Mutations in a minibinder against a bacterial sulfurtransferase

The binder, an 84-residue helical protein, covered a surface of a bacterial sulfurtransferase made of helices and adjoining loops, where a tyrosine and an isoleucine lay among several positively charged side chains. All structures and outcomes here reflect how a structure prediction model saw the interface, and none was measured in a laboratory.

Target sequence: MATEVIAGHEISVDDEGFMTDPSEWSEELAQELAKEIHIDALTEDHWKAIRFLREDYAETGETATIRRVSMQTGLTTKQLYRLFPKKPAKKMAYISGLPKPTGCV

Starting binder sequence: NPNLMSRKELRKEMRKVIKKYRKLMSKKDVKFLFKLADAMAEAEDEDQVYPNLAIIMDGPYPEKLKDEINDLAYELLAVLKAEQ

Residues belong to the binder unless marked as the target's. In helix 3 of the starting design, E46 and D47 formed salt bridges with target K78, and Y50 lay against target T77, K78 and Y81. L53 met target Y81, and A54 met target I66 and T77. D58 hydrogen-bonded to the backbone of target I66 and R67 and paired with that arginine's charge. In helix 4, D67 formed a salt bridge with target K87, while N70 and Y74 hydrogen-bonded to the backbone of target K86.

The first candidate carried E46K/Y50A, and its predicted affinity fell sharply. The binder could not be placed reliably on the target. Lysine at 46 would face a like charge in target K78, and alanine at 50 removed the ring that had covered target T77, K78 and Y81, so either mutation could have been responsible.

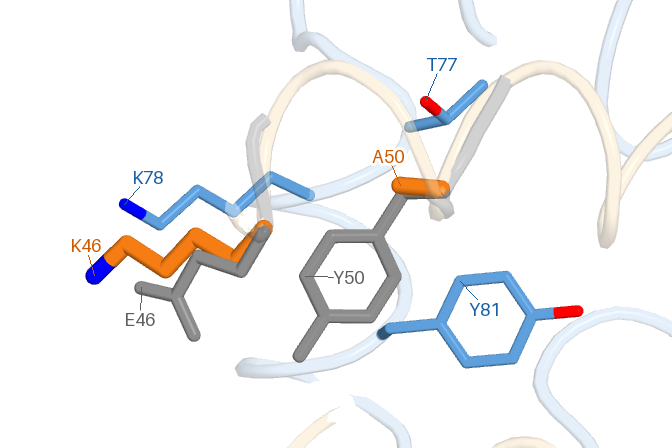
Y50A and E46K laid onto the earlier pose near target T77, K78 and Y81, with old side chains gray, new ones orange and target residues blue. In every panel, a dashed line is a polar contact in that particular model; only those that persist from model to model count as bonds in the text.

With P60V/N70M, predicted affinity was essentially unchanged, and the starting design was kept. Loop residue 60 went from grazing target C104 to resting against target G103. Methionine at 70 replaced a hydrogen bond to the backbone of target K86 with packing against that residue. These exchanges may have been minor, or may have offset each other.

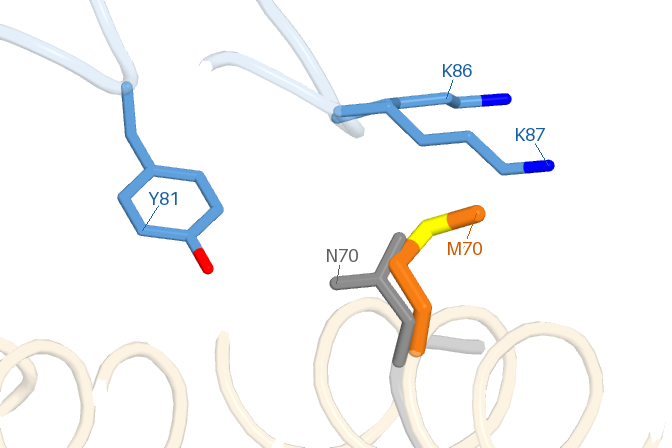
N70M beside target Y81, K86 and K87.

A54L/M57F/P60L was expected to be a much weaker binder, and its position on the target was uncertain. A54 had fitted against target I66 and T77, whereas M57 and P60 had made only marginal contact. Larger side chains at 54 and 57 may have crowded helix 3 off the surface.

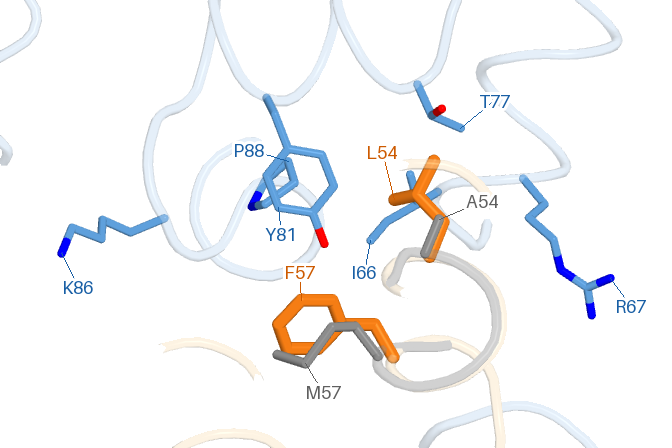
A54L and M57F laid onto the earlier pose near target I66, T77 and Y81.

Predicted affinity fell with D58E/G59N/Y74M, and no dependable binding geometry emerged. G59 had made no lasting contact. The longer glutamate at 58 may have fitted poorly against the backbone of target I66 and R67, while methionine at 74 lacked a hydroxyl to bond with the backbone of target K86.

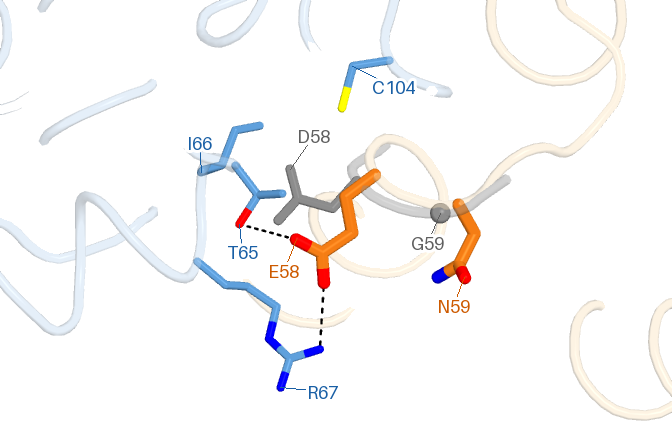
D58E and G59N with target T65, I66, R67 and C104.

E46Y/D58E/D67K brought a steep fall in predicted affinity and left the binder's placement unresolved. The three original acids had paired with target K78, R67 and K87, respectively. Removing one charge, shifting another and reversing the third probably spoiled the match to this basic surface.

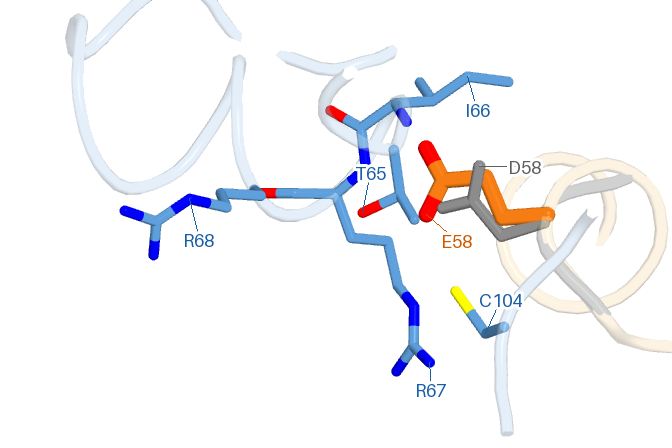
D58E laid onto the earlier pose near target T65, I66 and R67.

The M25G/Q48E/M57L candidate was expected to bind more weakly, and the complex could not be modelled with confidence. M25 and Q48 had no persistent target contacts, and M57 had only brushed target I66 and Y81. The contacts did not explain this result.

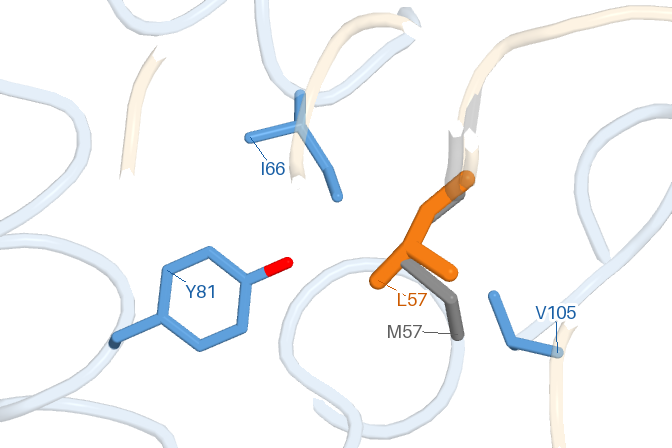
M57L near target I66, Y81 and V105.

For D47Y/Y50D/P51Q, predicted affinity fell greatly, with no reliable arrangement of the two proteins. D47 had paired with target K78, and P51 had skimmed target T77. Exchanging the broad ring of Y50 for a short acid was a plausible cause, although that mutation was not tested alone.

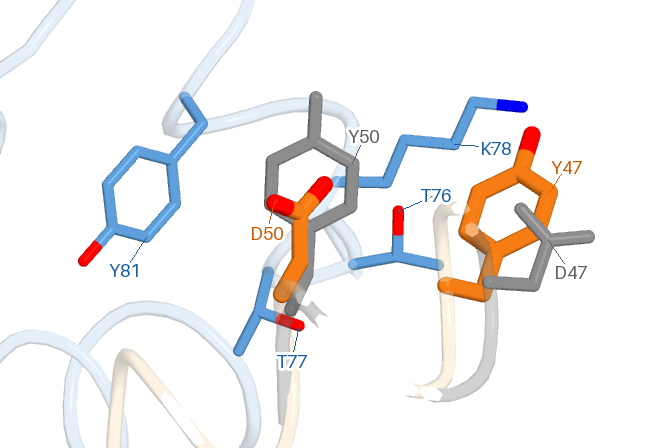
Y50D and D47Y laid onto the earlier pose near target T77, K78 and Y81.

Q48V/P51E raised predicted affinity and became the best design so far. Position 48 still made no consistent contact, E51 touched target T77 as lightly as proline had, and the salt bridge from D47 to target K78 disappeared. The contacts therefore offered no explanation. Proline lacks the backbone amide hydrogen used in helical bonding, so its removal may have steadied helix 3.

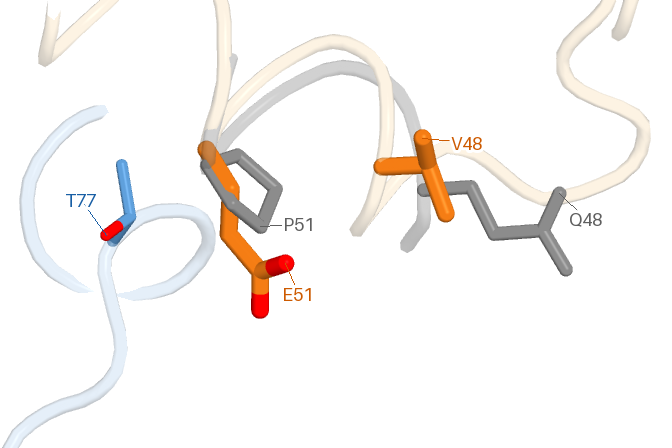
P51E and Q48V with target T77.

Adding R11K/M57D/P60G gave what was expected to be a much stronger binder, and all three mutations were carried forward. Where methionine had made only glancing contact, D57 hydrogen-bonded to target Y81 and lay against target K87. The backbones of L53 and A54 also gained hydrogen bonds to target Y81, and E63 gained a salt bridge with target K87. K11 made no regular contact, and G60 only grazed target V105. A short acid plausibly suited a site between a hydroxyl and a lysine, although glycine may also have helped by freeing the loop.

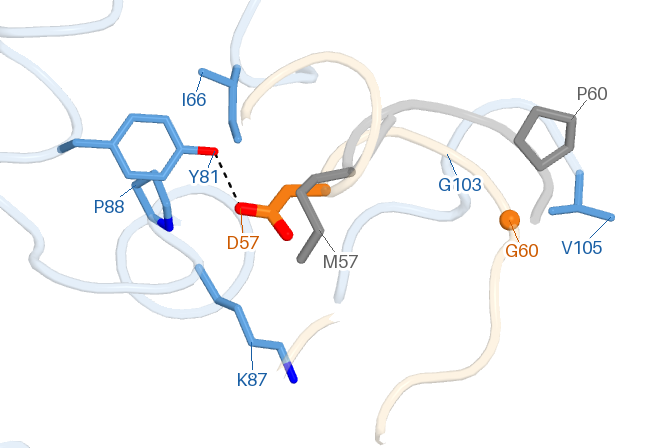
M57D and P60G among target Y81, K87, G103 and V105.

On that background, D47A/E51Q/L53F lowered predicted affinity sharply. Positions 47 and 51 remained peripheral, and F53 still met target Y81. However, that tyrosine lost its hydrogen bond to the A54 backbone and its packing with Y74, and D71 lost its salt bridge with target K86. The larger ring may have disturbed the fit of both helices.

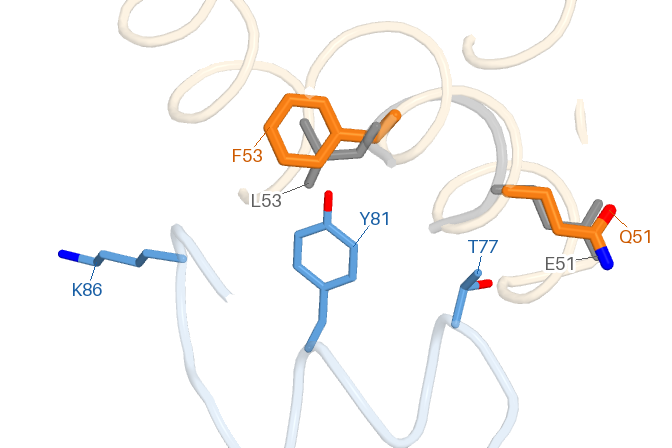
L53F and E51Q beside target T77, Y81 and K86.

Y50I/L53M/D58M was predicted to be a far weaker binder and could not be positioned with any certainty. Two side chains that had lain against target Y81 changed shape, and methionine could not reproduce the hydrogen bonds from D58 to the target backbone. Helix 3 probably lost support at several points.

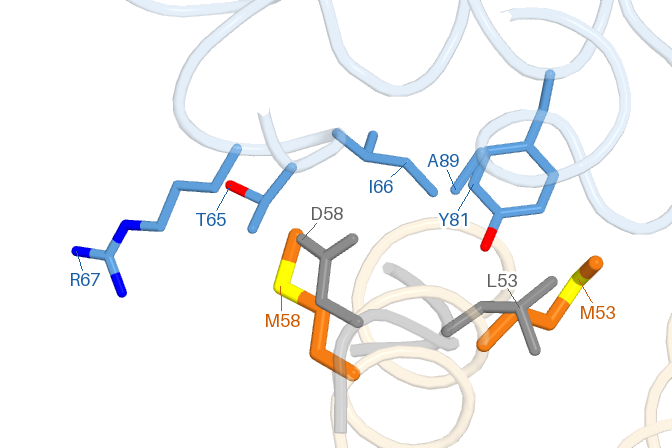
D58M and L53M with target T65, I66, R67 and Y81.

With A54V/D71G/Y74G, predicted affinity fell. V54 retained contact with target I66, T77 and Y81, but the glycines gave up the salt bridge with target K86 and the packing and hydrogen bonds of Y74. Y50 also left target T77, and L53 lost its backbone bond to target Y81. New packing between D67 and target K87 apparently did not compensate, and two glycines may have loosened helix 4.

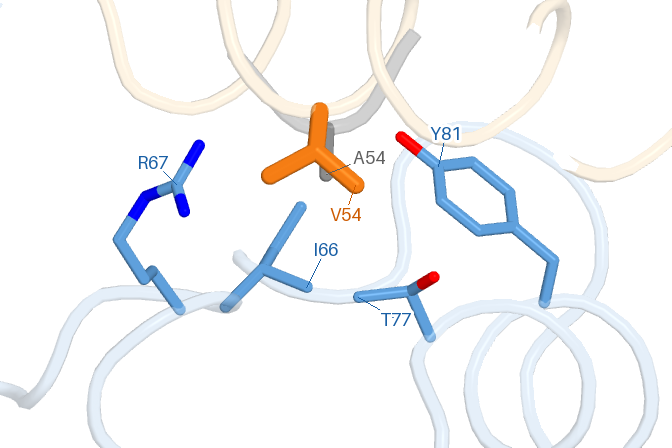
A54V among target I66, R67, T77 and Y81.

A large fall in predicted affinity followed Y50F/E51N/D58P. F50 kept target K78 and Y81 but lost target T77, to which N51 now hydrogen-bonded. P58 made none of the aspartate's bonds to the backbone of target I66 and R67, and E63 lost its salt bridge with target K87. These losses seemed to outweigh new bonds from G60 and N70 to the target backbone.

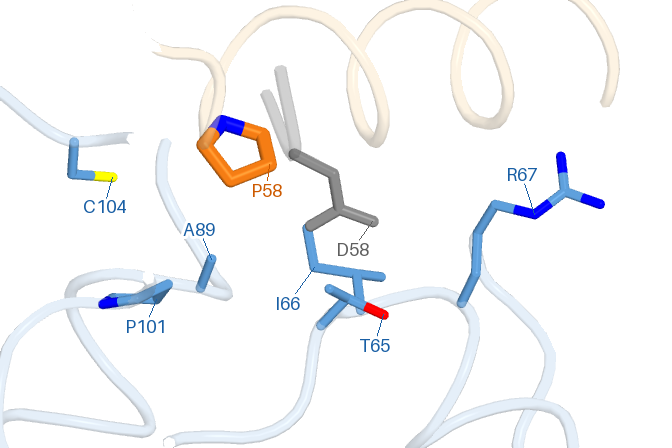
D58P near target T65, I66, R67 and C104.

L53W/D57E was expected to be a weaker binder. W53 still lay against target Y81, and E57 reached target I66 and K87, but both positions lost their hydrogen bonds to the tyrosine. Packing between Y74 and target Y81 also vanished, as did the salt bridge from D71 to target K86. This suggested little room for larger side chains here.

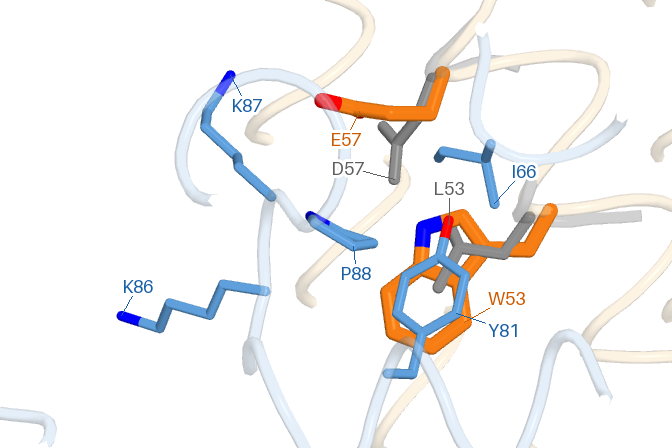
D57E and L53W with target I66, Y81, K86 and K87.

Predicted affinity rose with F34K/A37V/D47T, which became the best design so far. Positions 34 and 37, in helix 2, had no sustained target contact before or after, and T47 gave up faint contacts with target T77 and K78. The contacts did not account for the gain, which might have come from the binder's own fold or surface.

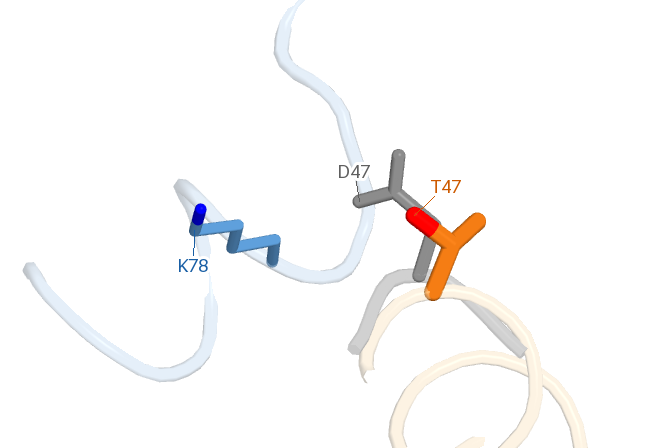
D47T beside target K78.

Built on that design, S26K/E63D/N70L was expected to bind much more weakly. Position 26 stayed outside the interface. E63 had formed salt bridges with target K87 and K90, whereas D63 only rested against target V105, perhaps because it was too short to reach the lysines. L70 made packing contacts but lost the asparagine's hydrogen bond to the backbone of target K87. D57 and K66 also stopped packing against that lysine.

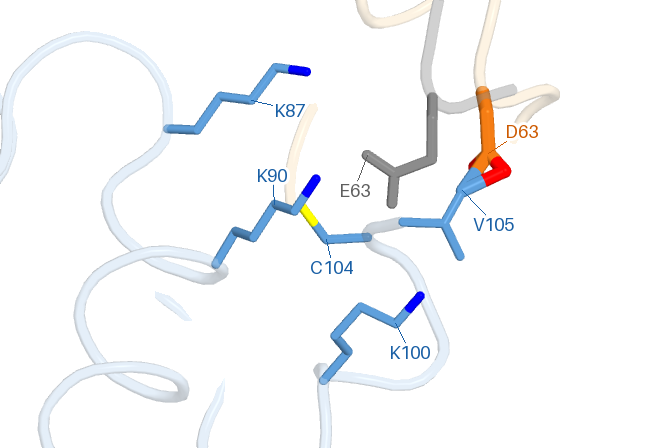
E63D among target K87, K90, C104 and V105.

E46D/L53F caused predicted affinity to fall steeply. D46 preserved the salt bridge with target K78, and F53 stayed against target Y81. However, positions 53 and 54 lost their backbone bonds to that tyrosine, and D57 and K66 no longer lay against target K87. The resemblance to the earlier L53F candidate pointed to phenylalanine, without isolating its effect.

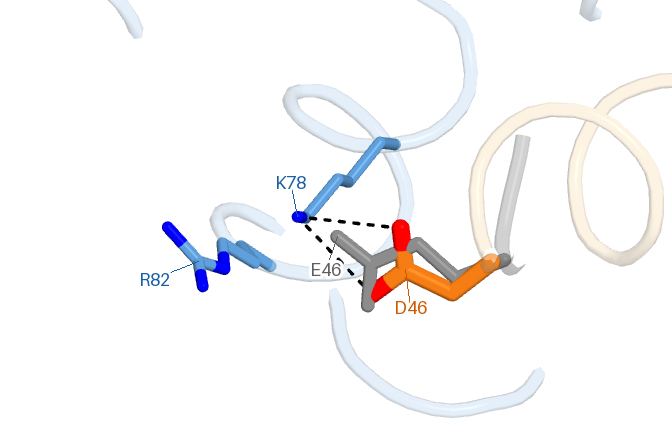
E46D with target K78 and R82.

The D58Y/E63S/D67W candidate was predicted to be a far weaker binder, and no trustworthy placement was found. It removed the acid that had bonded to the backbone of target I66 and R67, along with two that had paired with target K87. Lost charge and added bulk could both have contributed.

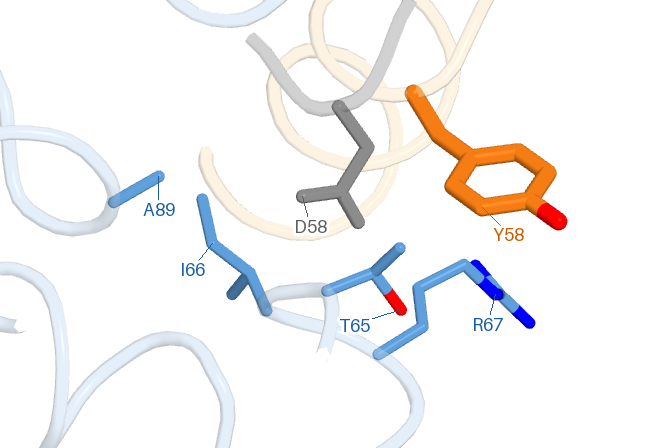
D58Y near target T65, I66, R67 and A89.

With Y50I/E51R/A54L, predicted affinity fell by a wide margin. I50 retained only target Y81, and R51 found no stable partner. L54 shifted from target I66 toward target R67 and T77, and neither it nor L53 kept a backbone bond to target Y81. A smaller residue at 50 and a larger one at 54 may have changed how helix 3 was seated.

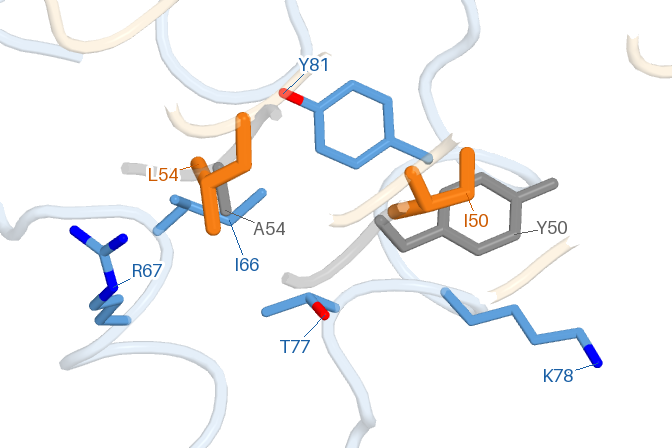
A54L and Y50I among target I66, R67, T77, K78 and Y81.

The best design overall carried R11K/F34K/A37V/D47T/Q48V/P51E/M57D/P60G. It was expected to be a much stronger binder than the starting design, and its interface was predicted with confidence.

Final binder sequence: NPNLMSRKELKKEMRKVIKKYRKLMSKKDVKFLKKLVDAMAEAEDETVVYENLAIIDDGGYPEKLKDEINDLAYELLAVLKAEQ

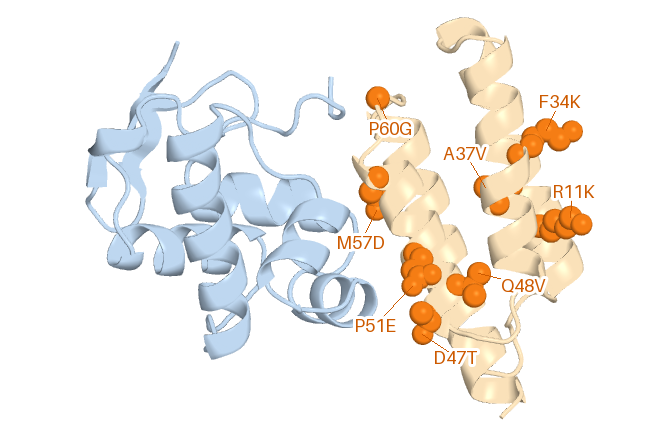
The whole final complex, with the target pale blue, the binder pale orange and side chains that differ from the start as orange spheres.

The predictions favored a close fit around target Y81: tyrosine at 50, leucine at 53, a small alanine at 54 and a hydrogen-bonding aspartate at 57, with Y74 contributing from helix 4. They also favored polar groups matched to the target's backbone, with D58 at target I66 and R67 and Y74 at target Y81 and K86. Around these, acids met lysines: E46 with target K78, E63 with target K87 and K90, D67 with target K87, and D71 with target K86.

Because mutations always came in groups, these single-position preferences remained inferences. Taken together, the predictions argued against enlarging residues 53, 54 or 57, replacing Y50, Y74 or D58, shortening E63, and removing or reversing the charges that paired with the target's lysines in the final interface.